The binder covered a largely β-strand surface of a DUF971 family protein from Silvimonas, formed by an N-terminal strand, the loop after it, and a hydrophobic patch leading across to a second strand. The binder was a nanobody, numbered here sequentially, as is the target. All structures were predicted and all binding changes computed from them, rather than measured.

Target sequence: MTPQQVVLTAQTLLLDWGDGPLRLTHVQLRAACRCSQCEAARRQGRGQTPAQDIRITRVEPLGHYAVQLVFSDGHDRGIYPWSMLRQLAA

Starting nanobody: QVQLQESGGGLVQAGGSLRLSCAASGTSLSSAVVGWYRQAPGKERELVAGIYGKIFIEYADSVKGRFTISRDNAKNTVYLQMNSLKPEDTAVYYCAVGFTKHLGFDEKYDYWGQGTQVTVSS

Predicted starting complex, target first:
């Protein structure tokens, strides 16, 4: 479940479980945030379109199940399970 | 006391390769955040690559695909393999160690090496 490698660059978060790299853009990841604030906004019809220049500013492991991603817009509530990340990249 | 010794710098022609080493004493690098930074004359110091734990890596855009960071826990050493070198890569390269539990631009590094010069001729 945990990837073998996670690589951050200015363009992507790359994940590899041993079967080749899967890449997600910072925009994709910001748009996919499932925190309570982002879910509430979507339910109210105020879904977010992230700025095209959004960037991940911190990648922090959360146990061995997920990572917390902090973004350049100050959003720091995003928790991304490895299974979610693999599904997004598929 | 933590000490960091960089090695592997030198003069190389454009297109060439070098491998930098950062050997540590006084701490284990296996659980630390280790970064390679560089500073060219008249420019600000910039992150080149970072590594945290077993799987987390960061690269600056200017070096991705050309540089590879790695760690040898048995030797308590972090490496920077630099391929396809360009004159723009000319700088003093520094190893830095911190004890945060993440990668990112808000990292704080507690210990810095003395630096190793890399010069890439055209």
């Amino acid at each position: 479940m945990t990837p073998q490698q996670v690589v951050l660059t200015a363009q992507t978060l790359l994940l590899d479980w041993g079967d080749g790299p899967l890449r997600l853009t910072h925009v994709q990841l910001r748009a996919a945030c499932r925190c309570s604030q982002c879910e509430a906004a979507r339910r109210q019809g105020r879904g977010q379109t992230p700025a095209q220049d959004i960037r991940i500013t911190r990648v922090e492991p959360l146990g061995h199940y997920a990572v917390q991603l902090v973004f350049s817009d100050g959003h720091d509530r995003g928790i991304y399970p490895w299974s979610m990340l693999r599904q997004l990249a598929a | 006391q933590v000490q960091l010794q960089e090695s592997g710098g030198g003069l190389v022609q454009a297109g060439g390769s070098l491998r930098l080493s950062c050997a540590a004493s006084g701490t284990s690098l296996s659980s630390a955040v280790v970064g390679w930074y560089r500073q060219a004359p008249g420019k600000e110091r910039e992150l080149v690559a970072g590594i945290y734990g077993k799987i987390f890596i960061e690269y600056a855009d200017s070096v991705k695909g050309r540089f590879t960071i790695s760690r040898d826990n048995a030797k308590n050493t972090v490496y920077l393999q630099m391929n396809s070198l360009k004159p723009e890569d000319t700088a003093v390269y520094y190893c830095a160690v911190g004890f945060t539990k993440h990668l990112g631009f808000d990292e704080k590094y507690d210990y810095w090496g003395q630096g190793t010069q890399v010069t890439v001729s055209s």

The nanobody's CDR2 paired with the N-terminal strand, with Ile55, Ile57 and Tyr59 making backbone hydrogen bonds along target Val6 and Leu8. Binder Phe56 lay against the hydrophobic patch, and Tyr52 against target Pro61. In CDR3, Leu103 and Phe105 bonded to the backbone of target Val59 and Thr57, respectively. Framework residues Asp61 and Lys64 met the target loop from Thr9 to Gln11.

## Round 1: I55L

I55L was predicted to diminish binding and was dropped. Leucine kept the backbone bond to target Val6 and the contact with Gln4, but exchanged packing against Pro3 and Val6 for Thr2. The β-branched isoleucine may suit this strand pairing better.

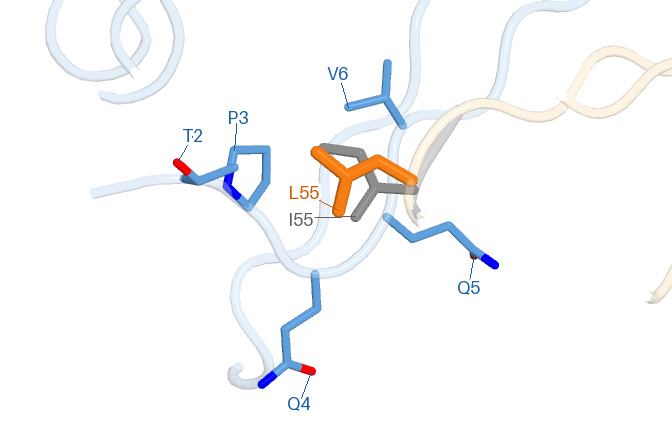
I55L with target Thr2 to Val6, showing the old side chain in gray, the new one in orange and target residues in blue. These views use one predicted model apiece and draw its polar contacts as dashes; the text counts only contacts that most of the models share.

## Round 2: H102G

H102G was computed to be favorable and was carried forward. Histidine had rested against target Arg58 and Glu60, which glycine only grazed. Binder Lys101 now made a backbone hydrogen bond to Arg58 and contacted Glu60, while binder Glu107 replaced Asp106 in a salt bridge to Arg58. Removing the ring may have let CDR3 settle more comfortably.

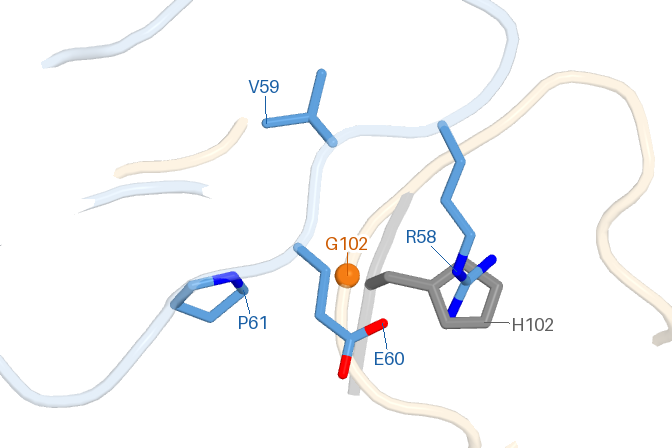
H102G with target Arg58, Val59, Glu60 and Pro61.

## Round 3: F56I/F105Y

F56I/F105Y was expected to hurt greatly and was rejected. The pose shifted: Ile56 left the hydrophobic patch for target Gln5 and Val7, and binder Ile55 moved onto target Val59 and Pro61, suggesting that CDR2 had slipped by one residue. Tyr105 retained phenylalanine's contacts with target Thr57. This round could not separate the mutations' effects.

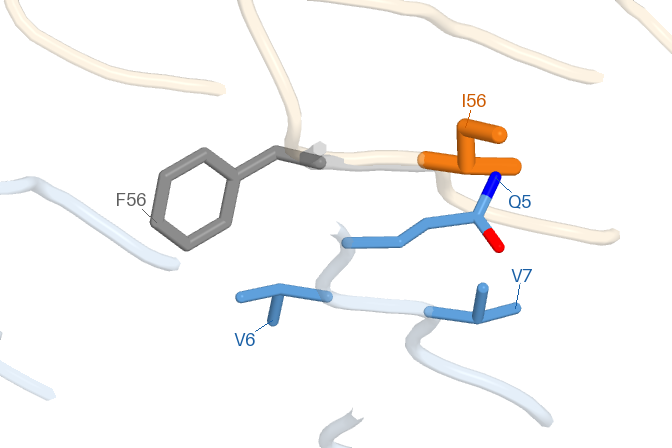
F56I with target Gln5 to Val7, the old binder overlaid on the new pose.

## Round 4: T100G

T100G left predicted binding essentially unchanged, so Thr100 stayed. Target Arg58 lost its hydrogen bonds to binder Thr100 and Lys101 but regained the salt bridge with Asp106, which may have compensated.

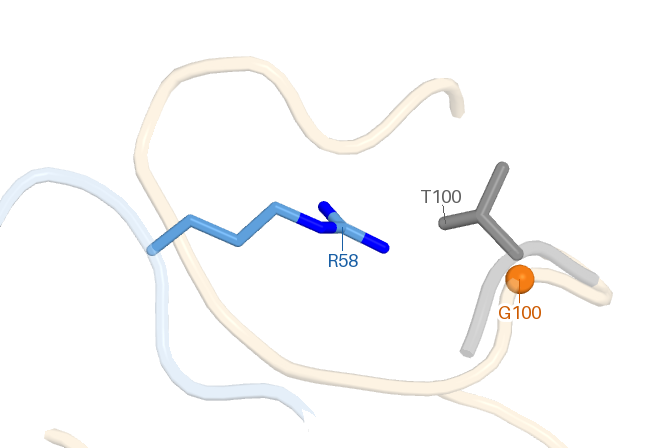
T100G with target Arg58.

## Round 5: F56W

F56W was computed to be strongly unfavorable. Tryptophan met the same target residues as phenylalanine (Val6, Val59, Pro61, Val67 and Trp82), while binder Ile55 lost its packing against Val6. The larger ring probably fitted the patch poorly, and Phe56 was retained.

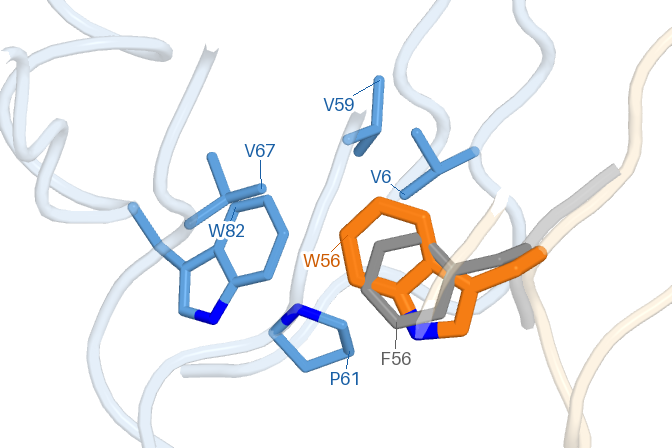
F56W with target Val6, Val59, Pro61, Val67 and Trp82.

## Round 6: L103I/D106S

L103I/D106S was predicted to boost binding and became the best design so far. Ile103 preserved the backbone bond to target Val59 and added nonpolar contacts with Leu8 and Val59. Binder Asp106 had only brushed target Thr57, and serine found no lasting partner. The added packing was a plausible cause, although the mutations came together.

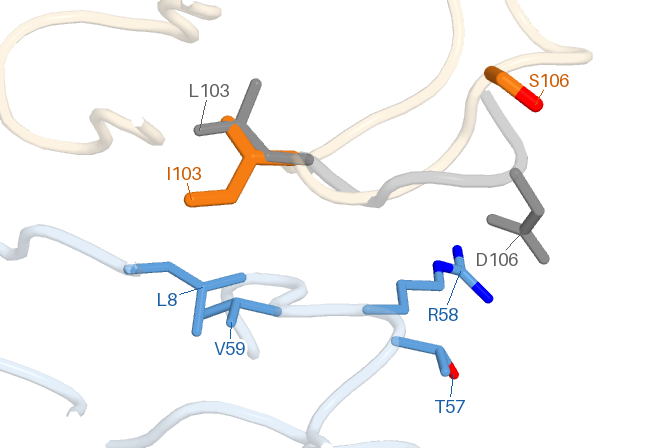
L103I/D106S with target Leu8, Thr57, Arg58 and Val59.

## Round 7: I103T

I103T was expected to hurt severely and was discarded. Threonine gave up the packing against target Leu8 and Val59 and the backbone pairing with Val59, forming a backbone hydrogen bond to Glu60 instead. Binder Phe105 reached target Leu8, and Lys101 left target Glu60. A small polar side chain seemed ill suited to this nonpolar spot, despite its β-branching.

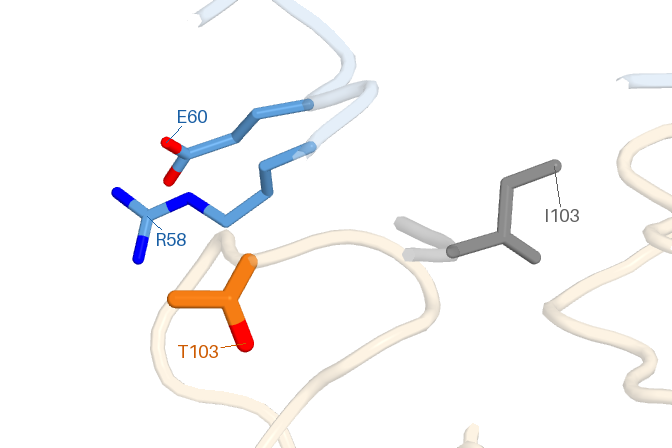
I103T with target Arg58 and Glu60, the old binder overlaid on the new pose.

## Round 8: Y52L/I57T

Together, Y52L/I57T were predicted to diminish binding sharply, and neither was kept. Tyr52 had contacted target Pro61, and Ile57 had lain across target Gln5 and Val7. The variant could not be placed reliably, so no new contacts explained the loss.

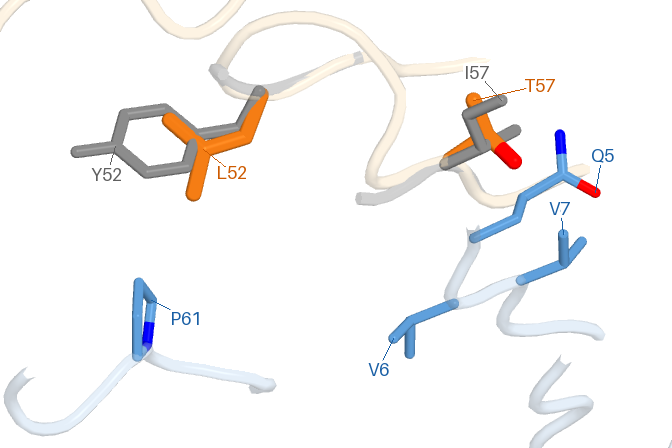
Y52L/I57T with target Gln5 to Val7 and Pro61, the variant overlaid on the earlier pose.

## Round 9: I55T/Y59F

I55T/Y59F was computed to be highly unfavorable and was set aside. The nanobody adopted a different pose, in which both positions lost their backbone bonds to the N-terminal strand. Thr55 merely skimmed target Arg23, and Phe59 target Gln11. Either mutation could have been responsible.

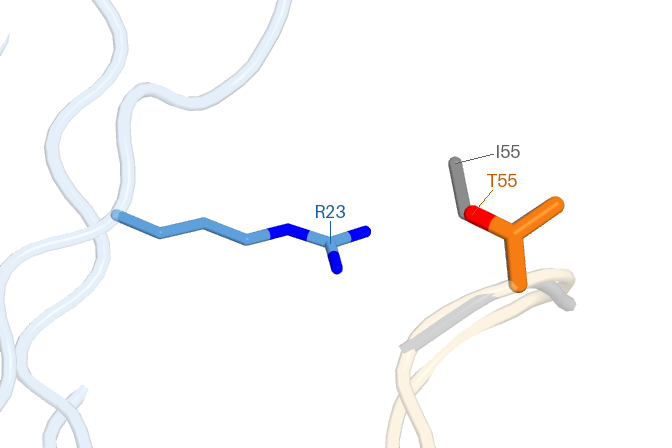
I55T with target Arg23, the old binder overlaid on the new pose.

## Round 10: Y52L

Alone, Y52L was expected to hurt, and tyrosine stayed. Leucine still reached target Pro61, but binder Ile55 lost packing against target Pro3 and Val6, as did Ile103 against target Leu8. The aromatic ring may help support the surrounding interface.

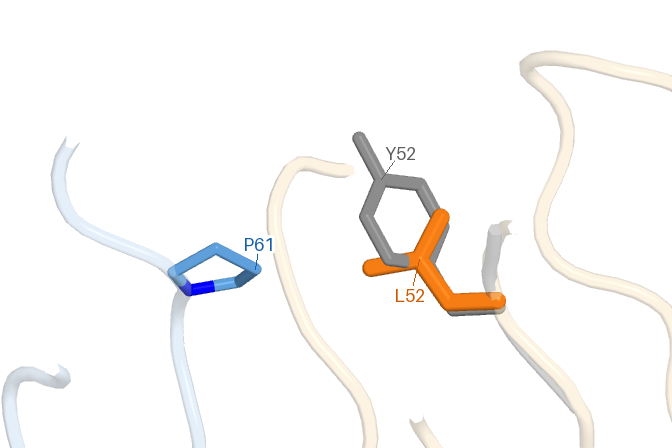
Y52L with target Pro61.

## Round 11: I57T

I57T by itself was predicted to diminish binding greatly and was rejected. Isoleucine had covered target Gln5 and Val7 while its backbone bonded to Val6 and Leu8. With threonine no dependable pose emerged, suggesting that the pairing needs a larger, less polar side chain here.

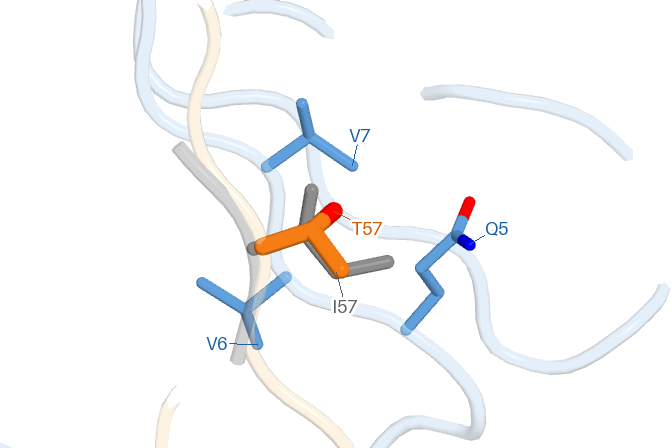
I57T with target Gln5 to Val7, the variant overlaid on the earlier pose.

## Round 12: F105Y

F105Y was computed to be very unfavorable and was not adopted. In the best design so far, Phe105 only lightly touched target Thr57 and Arg58. Tyrosine lay against target Leu8 and Val59 and hydrogen-bonded to the Val59 backbone, while binder Asp61 lost packing against target Ala10. These contacts did not explain so large a penalty.

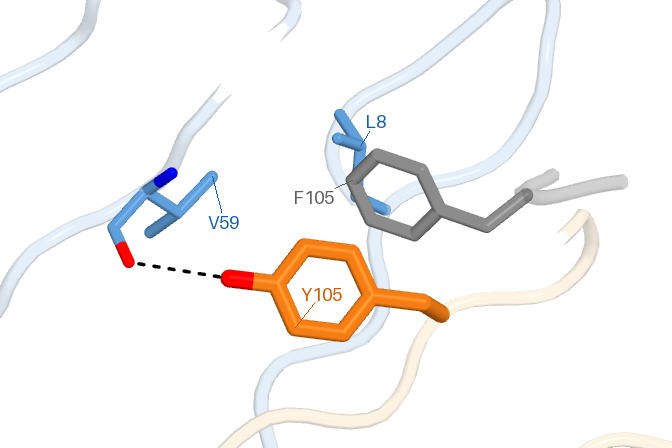
F105Y with target Leu8 and Val59, the old binder overlaid on the new pose.

## Round 13: I103L

The reversion I103L was expected to hurt, so Ile103 remained. Leucine held the backbone bond to target Val59 but lost the side-chain contacts with Leu8 and Val59. Because binder Ser106 was unchanged, this isolated a predicted benefit of isoleucine over its isomer.

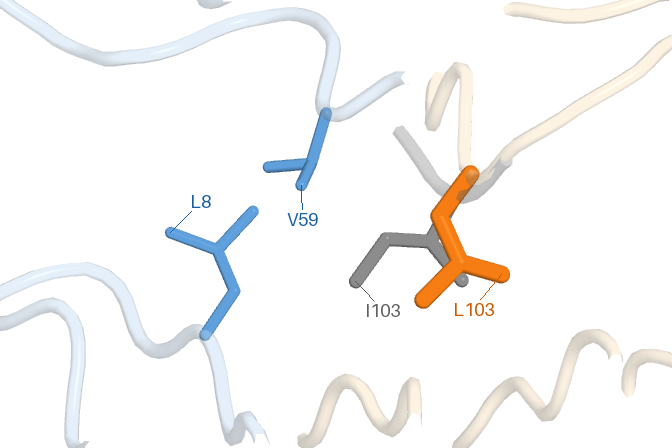
I103L with target Leu8 and Val59.

## Round 14: I103F

I103F was predicted to diminish binding markedly and was dropped. Phenylalanine kept isoleucine's contacts with target Leu8 and Val59, including the backbone bond, so the contacts alone gave no explanation. Its broad, flat ring may have been a poor shape for the site.

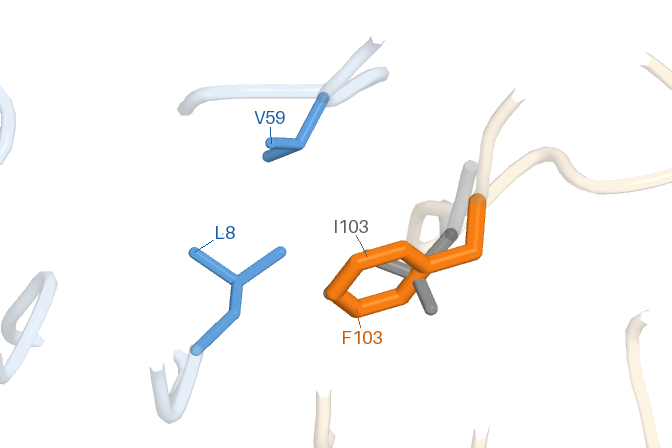
I103F with target Leu8 and Val59.

## Round 15: I55Q/G104Q

I55Q/G104Q was computed to be strongly unfavorable and was discarded. No binding mode could be assigned with confidence. Ile55 had rested on target Pro3, Gln4 and Val6, and Gly104 had grazed target Thr57 and Arg58. Added polarity at the first site or bulk at the second could have been to blame.

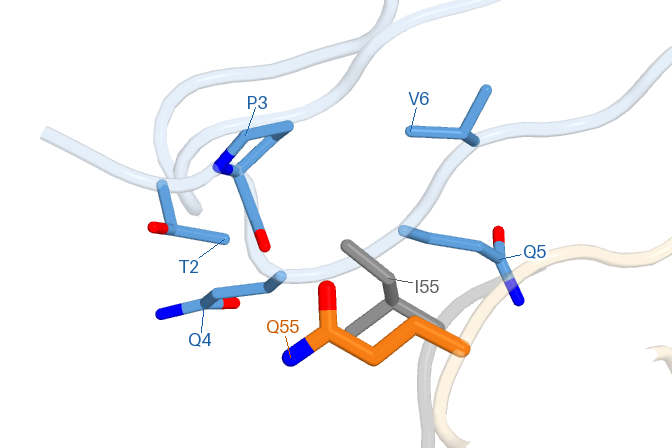
I55Q with target Thr2 to Val6, the variant overlaid on the earlier pose.

## Round 16: F56T

F56T was expected to hurt badly and was not kept. The variant had no trustworthy pose. Threonine was probably too small and polar to replace a ring that spanned the target's hydrophobic patch.

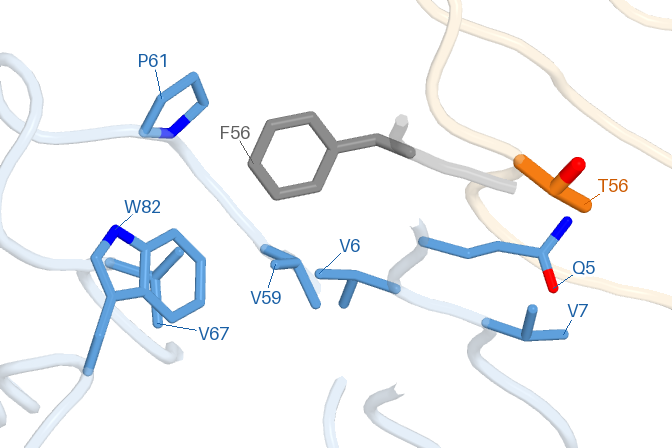
F56T with target Gln5 to Val7, Val59, Pro61, Val67 and Trp82, the variant overlaid on the earlier pose.

## Round 17: E58L

E58L was predicted to boost binding and was carried forward. Leucine actually touched target Leu8 less than glutamate had. Elsewhere, binder Ile55 reached target Trp82 and Phe105 settled on target Leu8 and Thr9, while Lys101 lost packing against target Glu60, and Ile103 against target Leu8 and Val59. The gain may reflect this rearrangement or the removal of a charge beside a nonpolar residue.

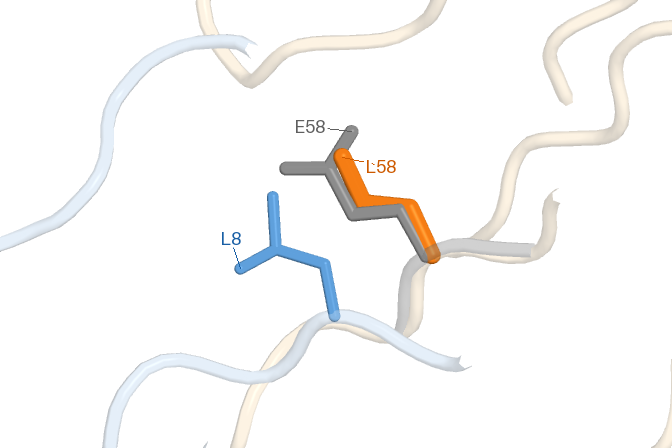
E58L with target Leu8.

## Round 18: I55D

I55D was computed to be highly unfavorable and was rejected. Isoleucine had contacted target Pro3, Gln4, Val6 and Trp82, whereas the aspartate variant could not be positioned reliably. Burying a charge among these mostly nonpolar residues was probably costly.

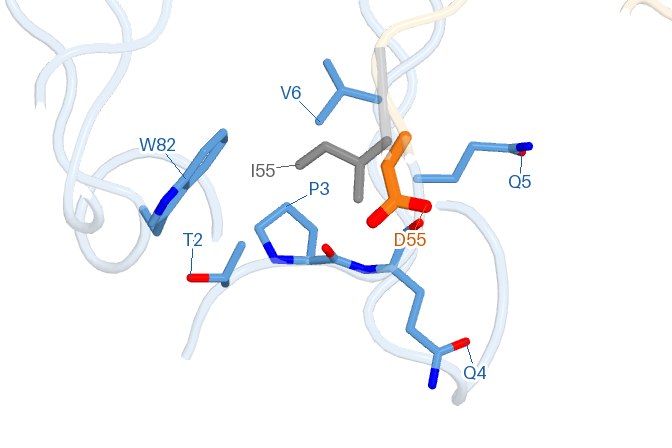
I55D with target Thr2 to Val6 and Trp82, the variant overlaid on the earlier pose.

## Round 19: I57Y

I57Y was expected to be roughly neutral, and Ile57 stayed. Tyrosine preserved the contacts with target Gln5 and Val7 and the backbone bonds to Val6 and Leu8. Binder Asp61 and Lys101 gained packing against target Gln11 and Glu60, respectively, without clear benefit. This position apparently had room for a ring.

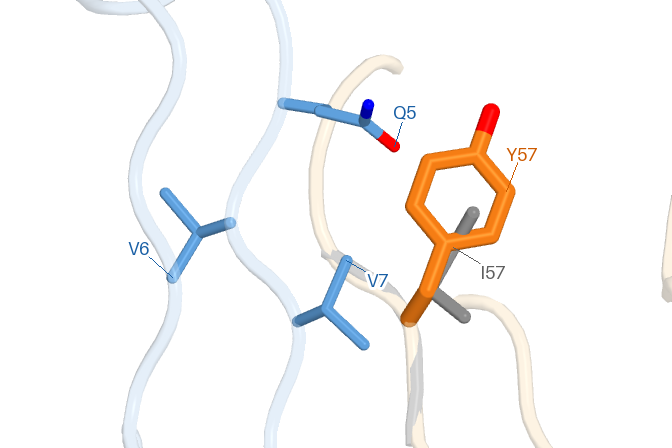
I57Y with target Gln5, Val6 and Val7.

## The resulting design

The best design overall carried E58L/H102G/L103I/D106S. It was predicted to bind far better than the starting nanobody, with a confidently modelled interface.

Final sequence: QVQLQESGGGLVQAGGSLRLSCAASGTSLSSAVVGWYRQAPGKERELVAGIYGKIFILYADSVKGRFTISRDNAKNTVYLQMNSLKPEDTAVYYCAVGFTKGIGFSEKYDYWGQGTQVTVSS

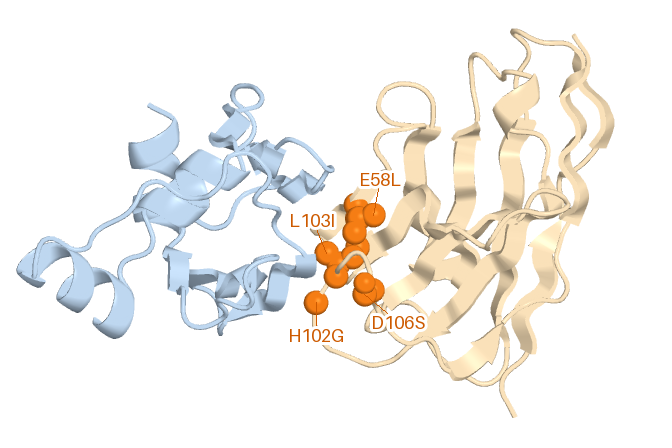
The whole final complex, with the target in pale blue, the binder in pale orange and side chains that differ from the start as orange spheres.

The predictions favored a binder whose CDR2 pairs with the backbone of target Val6 and Leu8 and covers the adjoining surface with well-fitted hydrophobic side chains. On the binder, that meant phenylalanine at 56 for the hydrophobic patch, isoleucine at 55, isoleucine or tyrosine at 57, tyrosine at 52, and leucine over glutamate at 58. Binder Tyr59, Asp61 and Lys64 extended the interface toward target Gln11, although none was tested alone.

In CDR3, the predictions favored glycine at 102, isoleucine at 103 paired with target Val59, and phenylalanine at 105, with Lys101 and Glu107 engaging target Arg58. They argued against small polar or charged replacements at binder positions 55, 56, 57 and 103, leucine at 52, 55 or 103, tryptophan at 56, phenylalanine at 103 and tyrosine at 105. On this surface, side-chain shape appeared to matter alongside hydrophobicity.